The target is a GGDEF domain-containing protein from Sulfolobaceae, and the sequence used here may represent just one of its domains.

Target sequence: MDGIKAGLLKLKEITQDVKVFRFEDQYTLVGIAKVGCRDKSKIVDAVLDEVYKHGDEFNLTILLLTRDSFEKIKDSLGEDITERVLAGSEEVL

The site spans strand and helix. The strands present Phe23, Gln26, Thr28 and the stretch from Thr61 to Leu65, while helices contribute Lys40, Ser69, Lys72, Ile73, Ser76 and Leu77. Glu24 and Asn59 lie in loops.

The binder is an antibody Fv with this starting sequence: VH: EVQLVESGGGLVQPGGSLRLSCAASGFIFFLFAIHWVRQSPGKGLEWVARITEVQDIIRYADSVKGRFTISADTSKNTAYLQMNSLRAEDTAIYYCSRSRTWPSLDLGYWGQGTLVTVSS VL: DIQMTQSPILLSASVGDRVTITCRASQDISNKLAWYQQRTNGSPRLLIYSASKLESGVPSRFSGSRSGTDFTLTISSLQPEDIADYYCQQYKSNSSTFGAGTKVEIK

Predicted complex (target, then binder):
């Protein structure tokens, strides 16, 4: 799954604290950092652009969260597949 | 149990203002999209606005853009719709609705609605 | 804006009949279409999401299908409690839109 990995690595340019979750055919890419509202939009766009270079359609949502917000919602985002994606051999389909 | 309760509807003159509230419970308010949808005999169901706090996203229908403001207070689990410059065509039952799941935008949960009447 | 053309406006049928309601999107919306039921004096209730997936608690006589931009809600055997208004909704775009609705009544 090169597109999701590319998006994750792009997000690591902003924060080392990144996760990706899968629920059904939906993916949620999370960066844990304090980021202003204006900067969030630019970061989301940059990550999406990187993902789309690698594939047609990923049902992907990108969240930029503080640690506290992430901890509140993490159990509602699906399966944490971060390590599998970073390892580079996980087939997400 | 997911619950959404609208309040603040009433009778108002054209050009007036009204603020609707949507009190939510039974779910993590910060995560799910909250929508306002209105219904009138002449127009049926019409999506009005949504707020998704976790994404810092707010969206409006063209018919209300510039006149209505959606907001939320996550600490109170409450969403609001500030309606200004009201017109007769804004007369409707206003529903608060939550998305079915994260991150869907279909409307899985609905309140009972609150009636707004703009007399002209 | 994506326009949703729903037909028929009024559908009269007998208990046990197979009932079909149609929505056509003005452009591609993928499978981002939902169907709602609204009984008299009630709030809308989600029946079908992702064009064909049945929401929890909805009877299996309800089904949805997609062919391109044409979407269909089917009630395989109409029951008295299915008297209601039915609406489709596209949720592909940022500005969601509904069909005009179909009133289903018993002959």
């Amino acid at each position: 799954m090169d597109g999701i990995k590319a998006g994750l690595l792009k997000l690591k340019e902003i924060t080392q604290d990144v996760k990706v979750f899968r629920f059904e055919d939906q993916y949620t890419l999370v960066g844990i950092a304090k980021v202003g509202c204006r900067d969030k939009s630019k970061i989301v766009d940059a990550v999406l652009d990187e993902v789309y270079k690698h594939g047609d359609e990923f049902n992907l949502t990108i969240l930029l969260l503080t640690r506290d917000s992430f901890e509140k919602i993490k159990d509602s985002l699906g399966e944490d597949i971060t390590e599998r994606v970073l390892a580079g051999s996980e087939e997400v389909l | 149990e997911v619950q959404l309760v609208e309040s603040g509807g009433g009778l108002v003159q054209p050009g007036g203002s009204l603020r609707l509230s949507c009190a939510a419970s039974g779910f993590i308010f910060f995560l799910f999209a909250i929508h306002w949808v209105r219904q009138s005999p002449g127009k049926g169901l019409e999506w009005v606005a949504r707020i998704t706090e976790v994404q810092d996203i707010i969206r409006y229908a063209d018919s209300v853009k510039g006149r209505f403001t959606i907001s939320a207070d996550t600490s109170k689990n409450t969403a609001y719709l500030q309606m200004n410059s009201l017109r007769a065509e804004d007369t409707a039952i206003y529903y608060c609705s939550r998305s079915r799941t994260w991150p869907s935008l279909d409307l899985g949960y609905w309140g009972q609605g609150t009636l707004v009447t703009v007399s002209s | 804006d994506i326009q949703m053309t729903q037909s028929p406006i009024l559908l009269s049928a007998s208990v046990g009949d197979r009932v079909t309601i149609t929505c056509r999107a003005s452009q591609d919306i993928s499978n981002k279409l939902a169907w709602y039921q609204q009984r008299t004096n009630g709030s809308p209730r989600l029946l079908i999401y992702s064009a064909s997936k049945l929401e929890s608690g909805v009877p299996s006589r309800f089904s949805g299908s997609r062919s391109g931009t044409d979407f269909t809600l089917t009630i395989s055997s109409l029951q008295p409690e299915d008297i209601a208004d039915y609406y489709c909704q596209q949720y592909k775009s940022n500005s969601s839109t509904f069909g005009a609705g179909t009133k289903v009544e018993i002959k």

Binder residues are marked VH or VL and numbered sequentially along each chain; unmarked residues belong to the target. All structures and binding outcomes here are computed, and none is measured. Each mutant is made from the best design so far and compared with it.

## Mutant 1: VH F30W, W102Y and P103Y

In the starting design, VH Phe30 of CDR-H1 lies against Leu65 and Ser69. In CDR-H3, VH Trp102 hydrogen-bonds to Thr28 and contacts Thr61, Leu63 and Leu77, while VH Pro103 rests on Gln26. With all three replaced, predicted binding is stronger, and the edits are carried forward.

VH Trp30 extends its reach to Ile73, VH Tyr102 keeps the hydrogen bond but leaves Thr61, and VH Tyr103 stays on Gln26. Elsewhere, VL Lys32 gains a hydrogen bond to Asn59, and VH Asp56 loses its salt bridge with Lys40. Broader aromatic coverage may help, though this mutant cannot apportion the credit.

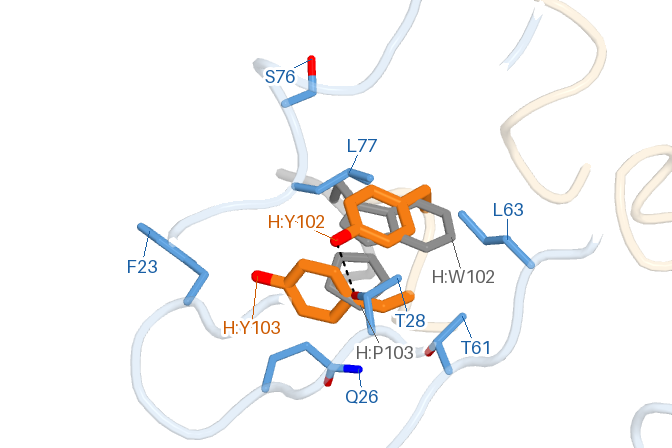
VH W102Y and P103Y near Gln26, Thr28, Leu63 and Leu77, with old side chains gray, new ones orange and target residues blue. Each close-up shows one of several predicted models, with close polar atoms joined by dashes; the discussion ignores those that don't recur across predictions.

## Mutant 2: VH Y102W

This edit restores tryptophan where VH Tyr102 hydrogen-bonds to Thr28 and touches Leu63 and Leu77. The mutant comes out far behind in the prediction.

The indole meets Thr61 and Leu77 but gives up Thr28 and Leu63, and VH Trp30 slips off Ile73. Tryptophan did bond to Thr28 in the starting design, so the likely problem is its fit among the new neighbors.

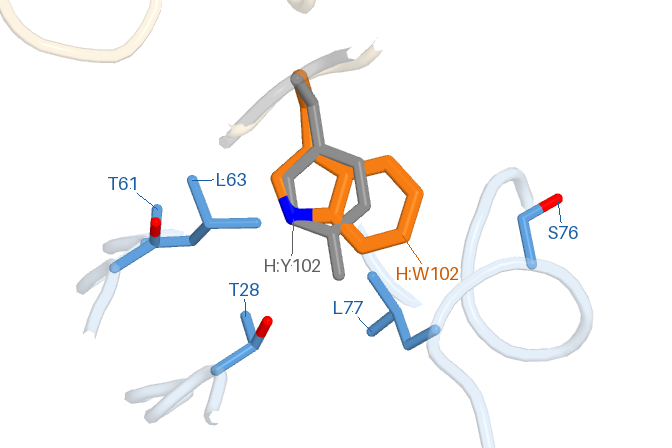
VH Y102W beside Thr28, Thr61, Leu63 and Leu77.

## Mutant 3: VH W30F and Y102W, VL K32Y

VH Trp30 covers Leu65, Ser69 and Ile73, VH Tyr102 bonds to Thr28, and VL Lys32 in CDR-L1 bonds to Asn59. Predicted binding is much weaker after these edits.

VH Phe30 falls short of Ile73, VH Trp102 shifts to Phe23, Ser76 and Leu77, and VL Tyr32 only grazes Asn59. A salt bridge between VL Lys53 and Glu24 also breaks. VH Asp56 regains its bridge to Lys40 and VH Tyr103 reaches Phe23, but these gains apparently cannot offset the losses.

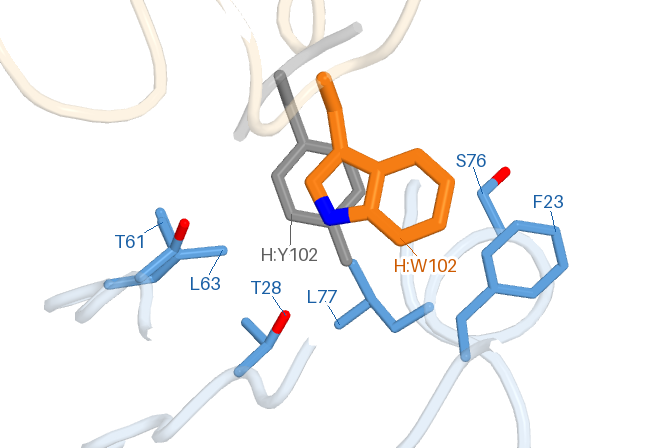
VH Y102W with Phe23, Thr28, Ser76 and Leu77.

## Mutant 4: VH I28V, L31V and V54L

In CDR-H1, VH Ile28 brushes Lys72 and Ile73, and VH Leu31 lies against Ile73. VH Val54 in CDR-H2 touches Leu63 and hydrogen-bonds to Lys40 through its backbone. Although the edits are conservative, the prediction puts this mutant far behind.

No reliable binding arrangement emerges. Shorter side chains may leave Ile73 uncovered, or leucine may crowd Leu63, but the effects cannot be separated.

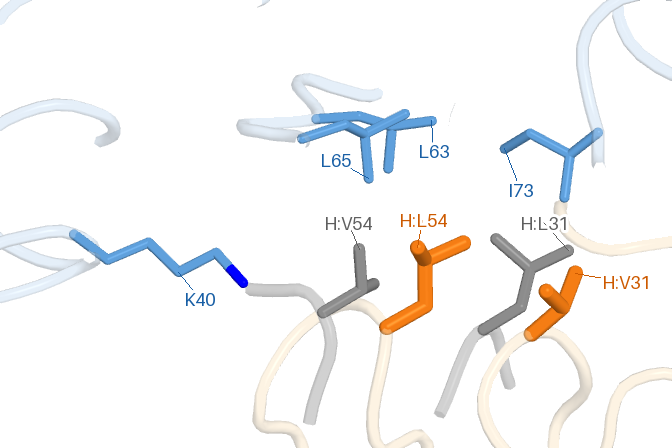
VH V54L and L31V with Lys40, Leu63, Leu65 and Ile73.

## Mutant 5: VH I28D

A negative charge replaces VH Ile28, which makes only glancing contact with Lys72 and Ile73. Predicted binding is weaker.

VH Asp28 does form a salt bridge with Lys72. Exposed ion pairs often yield little, because both partners must shed water, and this one probably fails to repay the loss of a nonpolar side chain beside Ile73.

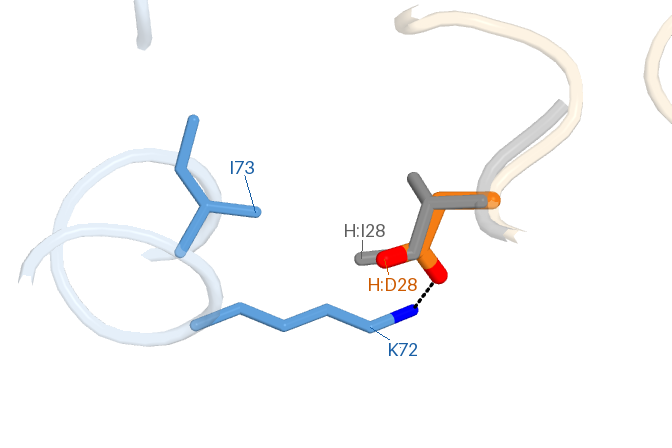
VH I28D next to Lys72 and Ile73.

## Mutant 6: VH L31F

An aromatic ring replaces VH Leu31, whose contact is with Ile73. The mutant comes out ahead in the prediction and becomes the best design so far.

VH Phe31 keeps Ile73 and adds Ser76 and Leu77, farther along the same helix. The broad ring probably buries nonpolar surface that leucine cannot reach. As the only edit, it can take the credit.

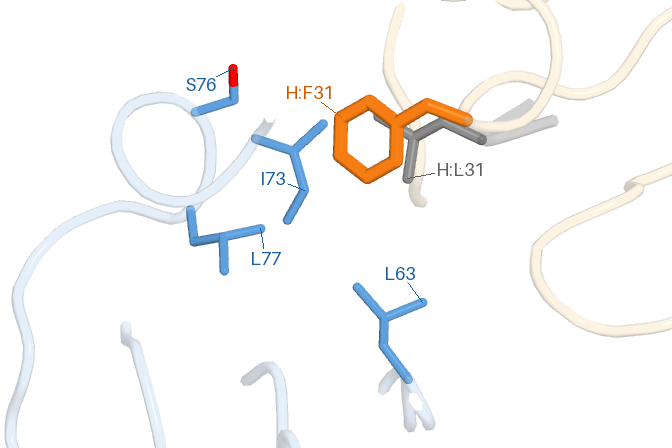
VH L31F beside Ile73, Ser76 and Leu77.

## Mutant 7: VH W30V, F31I and Y103N

Three rings give way to smaller side chains: VH Trp30, now on Ser69 and Ile73; VH Phe31, on Ile73, Ser76 and Leu77; and VH Tyr103, on Gln26. The result is far weaker predicted binding.

The complex cannot be modelled with confidence. Removing so much surface from both CDR-H1 and CDR-H3 plausibly leaves too little to hold the antibody in place.

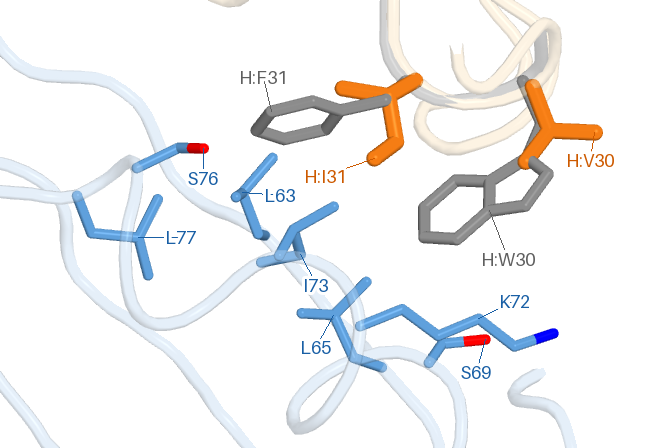
VH F31I and W30V, laid onto the earlier design's pose, near Ser69, Ile73, Ser76 and Leu77.

## Mutant 8: VH D56N, Y102R and Y103R

VH Asp56, which touches Lys40, loses its charge. Arginines replace VH Tyr102, which bonds to Thr28 and contacts Thr61 and Leu77, and VH Tyr103, which lies on Gln26. This combination falls far behind in the prediction.

Its placement on the target is uncertain. Flexible, charged arginines are likely poor substitutes for rings here, especially beside nonpolar Leu77.

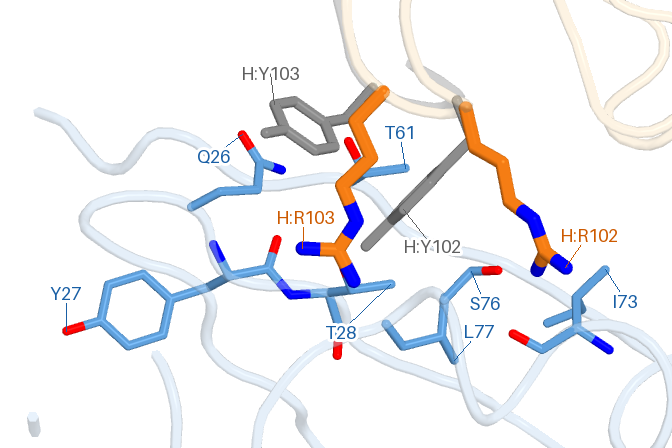
VH Y102R and Y103R, laid onto the earlier design's pose, near Gln26, Thr28, Thr61 and Leu77.

## Mutant 9: VH Q55F, D56W and Y102W

Large aromatics replace VH Gln55, which skims Thr61, Ile62 and Leu63; VH Asp56, beside Lys40; and VH Tyr102, the partner of Thr28. Predicted binding is much weaker.

All three new rings find contacts: VH Phe55 with Thr61 and Leu63, VH Trp56 with Lys40, and VH Trp102 with Thr28, Thr61, Leu63 and Leu77. The hydrogen bond to Thr28 is gone, however, and the added bulk seems not to compensate.

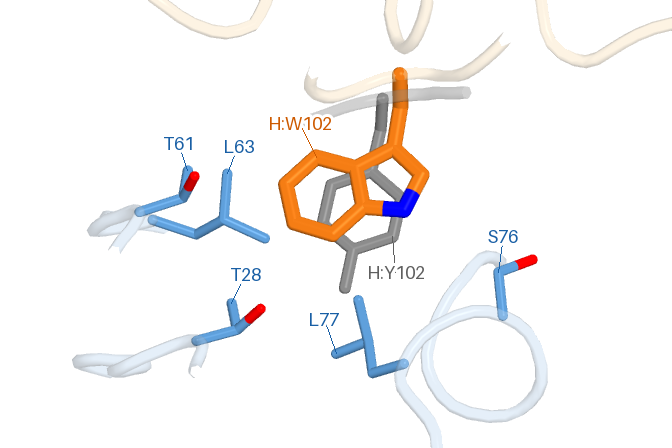
VH Y102W among Thr28, Thr61, Leu63 and Leu77.

## Mutant 10: VH F31M, D56N and Y103K

These edits alter VH Phe31 on the Ile73 helix, VH Asp56 at Lys40 and VH Tyr103 at Gln26. In the prediction, the mutant trails by a wide margin.

No dependable model of the complex results. Methionine and lysine are flexible and lack the flat faces of the rings they replace, which may explain the loss, though the edit at VH 56 could contribute.

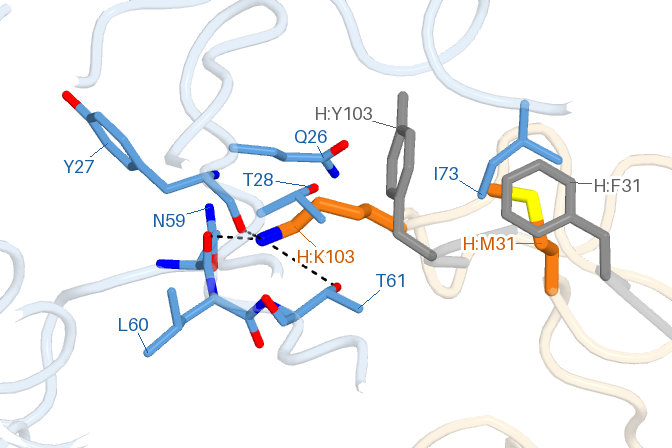
VH Y103K and F31M with Gln26, Thr28, Thr61 and Ile73.

## Mutant 11: VH I28A and Q55L, VL K32L

VH Ile28 now sits against Lys72 and Ile73, VH Gln55 skims Thr61 through Leu63, and VL Lys32 bonds to Asn59. Replacing them makes predicted binding far weaker.

VH Ala28 only brushes Ile73, VH Leu55 remains peripheral, and VL Leu32, whose side chain cannot hydrogen-bond, has no lasting contact. VH Phe31 also loses Ser76, and both VH Val54 and VH Asp56 part from Lys40. The interface appears to loosen in several places at once.

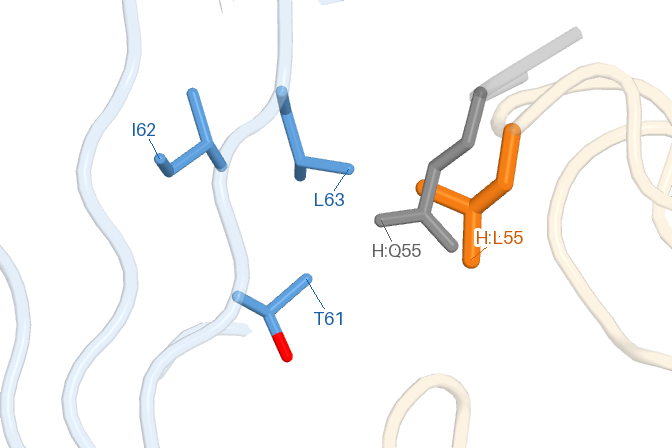
VH Q55L alongside Thr61, Ile62 and Leu63.

## Mutant 12: VH Q55L

Here leucine replaces VH Gln55, with its light contacts to Thr61, Ile62 and Leu63, and nothing else is edited. Predicted binding is essentially unchanged, and the edit is not kept.

Leucine skims the same residues, while VH Asp56 loses touch with Lys40. That contact thus seems dispensable, and the previous mutant's decline more likely stems from VH I28A, VL K32L or both.

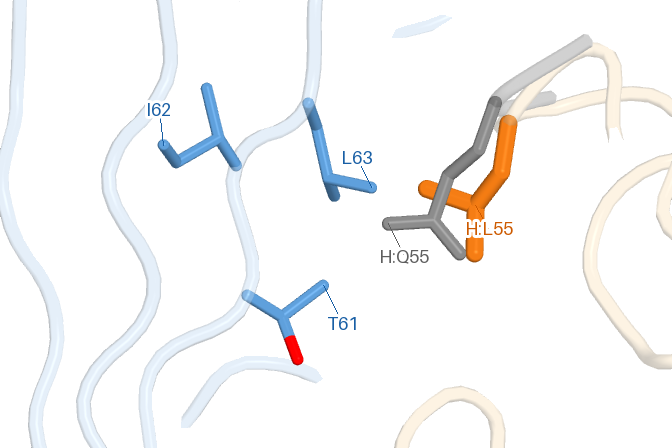
VH Q55L by the strand residues Thr61, Ile62 and Leu63.

## Mutant 13: VH W30F

VH Trp30, which lies against Ser69 and Ile73, reverts to the starting phenylalanine. The mutant comes out far behind in the prediction.

The smaller ring touches the same residues, so its own contacts do not explain the drop. Elsewhere, VH Ile28 loses Lys72 and the VH Val54 backbone loses its bond to Lys40. The larger indole may help seat the surrounding loops.

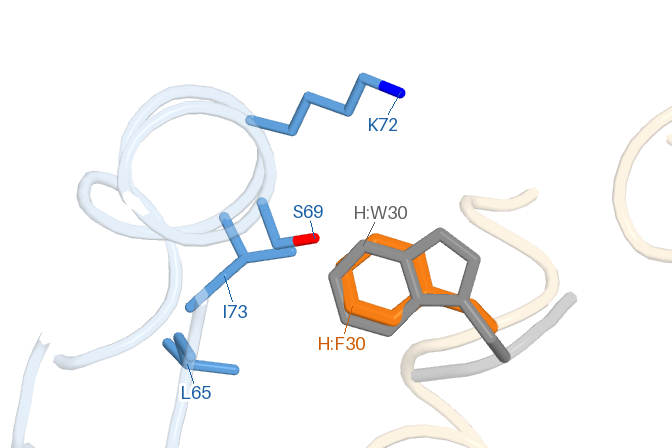
VH W30F near Leu65, Ser69, Lys72 and Ile73.

## Mutant 14: VH I28L, Q55S and Y103F

The edits fall on VH Ile28, against Lys72 and Ile73; VH Gln55, at the edge of the Thr61 strand; and VH Tyr103, on Gln26. Together they give much weaker predicted binding.

VH Leu28 and VH Ser55 make only faint contacts. VH Phe103 adds Phe23 and Leu77, and VL Lys32 gains a salt bridge with Glu24. However, VH Tyr102 loses its bond to Thr28, and VH Val54 and VH Asp56 leave Lys40. The antibody seems to shift, trading useful interactions for less valuable ones.

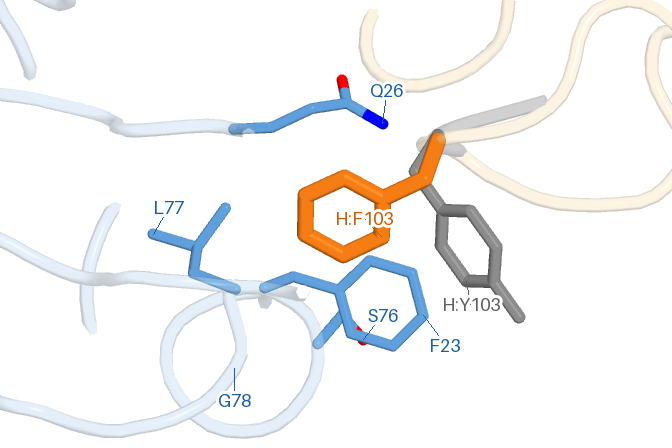
VH Y103F near Phe23, Gln26 and Leu77, with the old binder laid onto the new pose.

## Mutant 15: VH Y103E

Glutamate takes the place of VH Tyr103, whose ring rests on Gln26. Predicted binding drops steeply.

This edit alone leaves the antibody without a convincing docked position. Proline supported a complex in the starting design, so an aromatic ring is not strictly required. More likely, this spot suits a compact or flat uncharged surface better than a carboxylate.

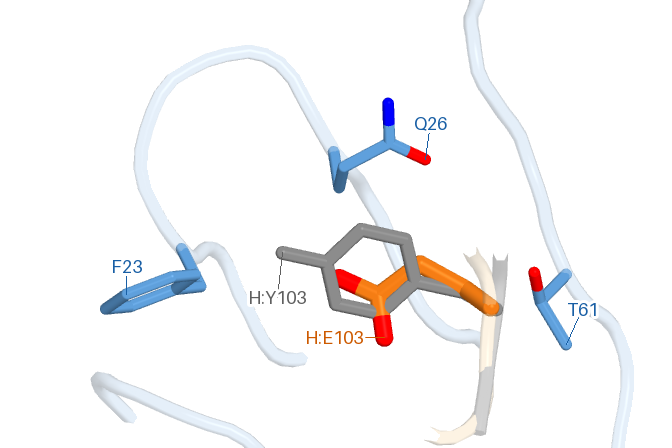
VH Y103E with Phe23, Gln26 and Thr61.

## Mutant 16: VH Y102W

Tryptophan again replaces VH Tyr102, now in the presence of VH Phe31. The tyrosine bonds to Thr28 and touches Thr61 and Leu77. The prediction places the mutant far behind.

The indole keeps the packing and adds Leu63, but forms no hydrogen bond to Thr28. VH Ile28 loses Lys72, and the CDR-H2 contacts with Lys40 disappear. Tyrosine probably provides a polar group in the right place without displacing its neighbors.

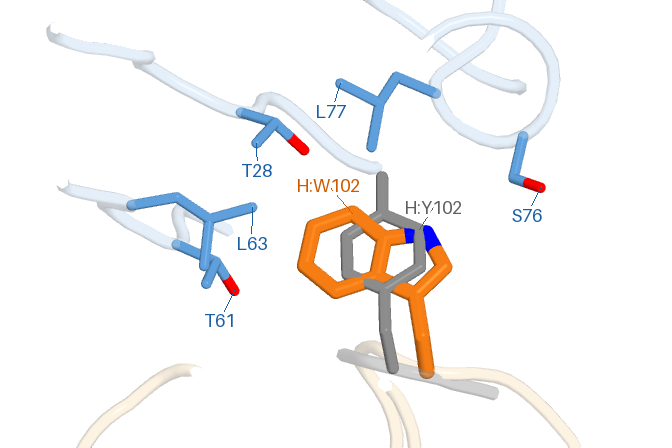
VH Y102W against Thr28, Thr61, Leu63 and Leu77.

## Mutant 17: VH I28W, F31Y and Y103W

Each edit enlarges a side chain: VH Ile28 at Lys72 and Ile73, VH Phe31 along Ile73, Ser76 and Leu77, and VH Tyr103 at Gln26. Predicted binding is far weaker.

The modelled complex is too uncertain to reveal new contacts. The tryptophans may overfill their spaces, or the new hydroxyl may sit poorly against the helix, but no single edit can be blamed.

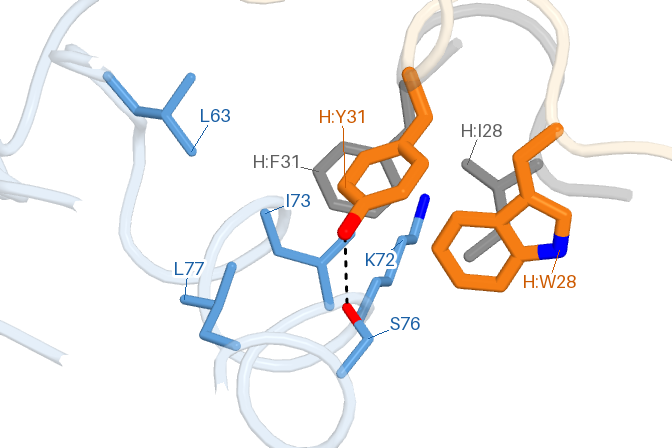
VH F31Y and I28W near Lys72, Ile73, Ser76 and Leu77.

## What the target favors

The best design overall is mutant 6, which carries VH F30W, L31F, W102Y and P103Y. Its predicted binding is far stronger than that of the starting design, and its interface is modelled with confidence.

Final sequence: VH: EVQLVESGGGLVQPGGSLRLSCAASGFIFWFFAIHWVRQSPGKGLEWVARITEVQDIIRYADSVKGRFTISADTSKNTAYLQMNSLRAEDTAIYYCSRSRTYYSLDLGYWGQGTLVTVSS VL: DIQMTQSPILLSASVGDRVTITCRASQDISNKLAWYQQRTNGSPRLLIYSASKLESGVPSRFSGSRSGTDFTLTISSLQPEDIADYYCQQYKSNSSTFGAGTKVEIK

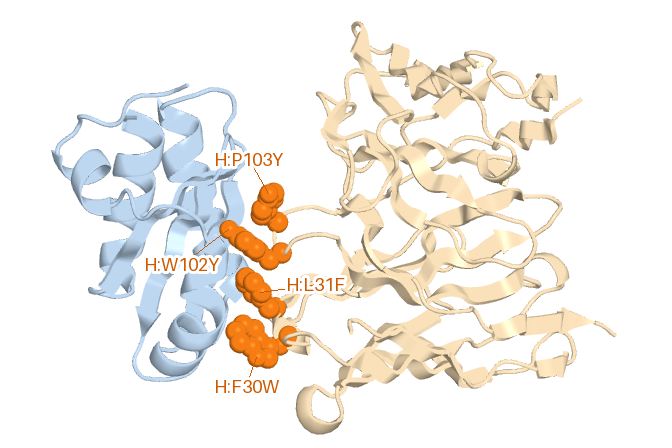
The final complex, with the target pale blue, the binder pale orange and side chains that differ from the start shown as orange spheres.

The predictions favor broad nonpolar coverage of the helix from Ser69 to Leu77, with tryptophan at VH 30, phenylalanine at VH 31 and isoleucine at VH 28. On the strands, they favor tyrosine at VH 102, which combines packing with a hydrogen bond to Thr28, and an uncharged side chain on Gln26, supplied here by VH Tyr103.

Around this core, the best model has VH Val54 touching Leu63 and bonding to Lys40 through its backbone, VL Lys32 bonding to Asn59, and VL Lys53 pairing with Glu24. None of these is tested alone. VH 55 accepts leucine without predicted gain or loss.

The predictions argue against a smaller ring at VH 30, tryptophan at VH 102 alongside the other retained edits, and acidic side chains at VH 28 or VH 103. Added bulk or a new salt bridge is no guarantee of stronger predicted binding, particularly when it comes at the cost of the bond to Thr28 or the close fit against the helix.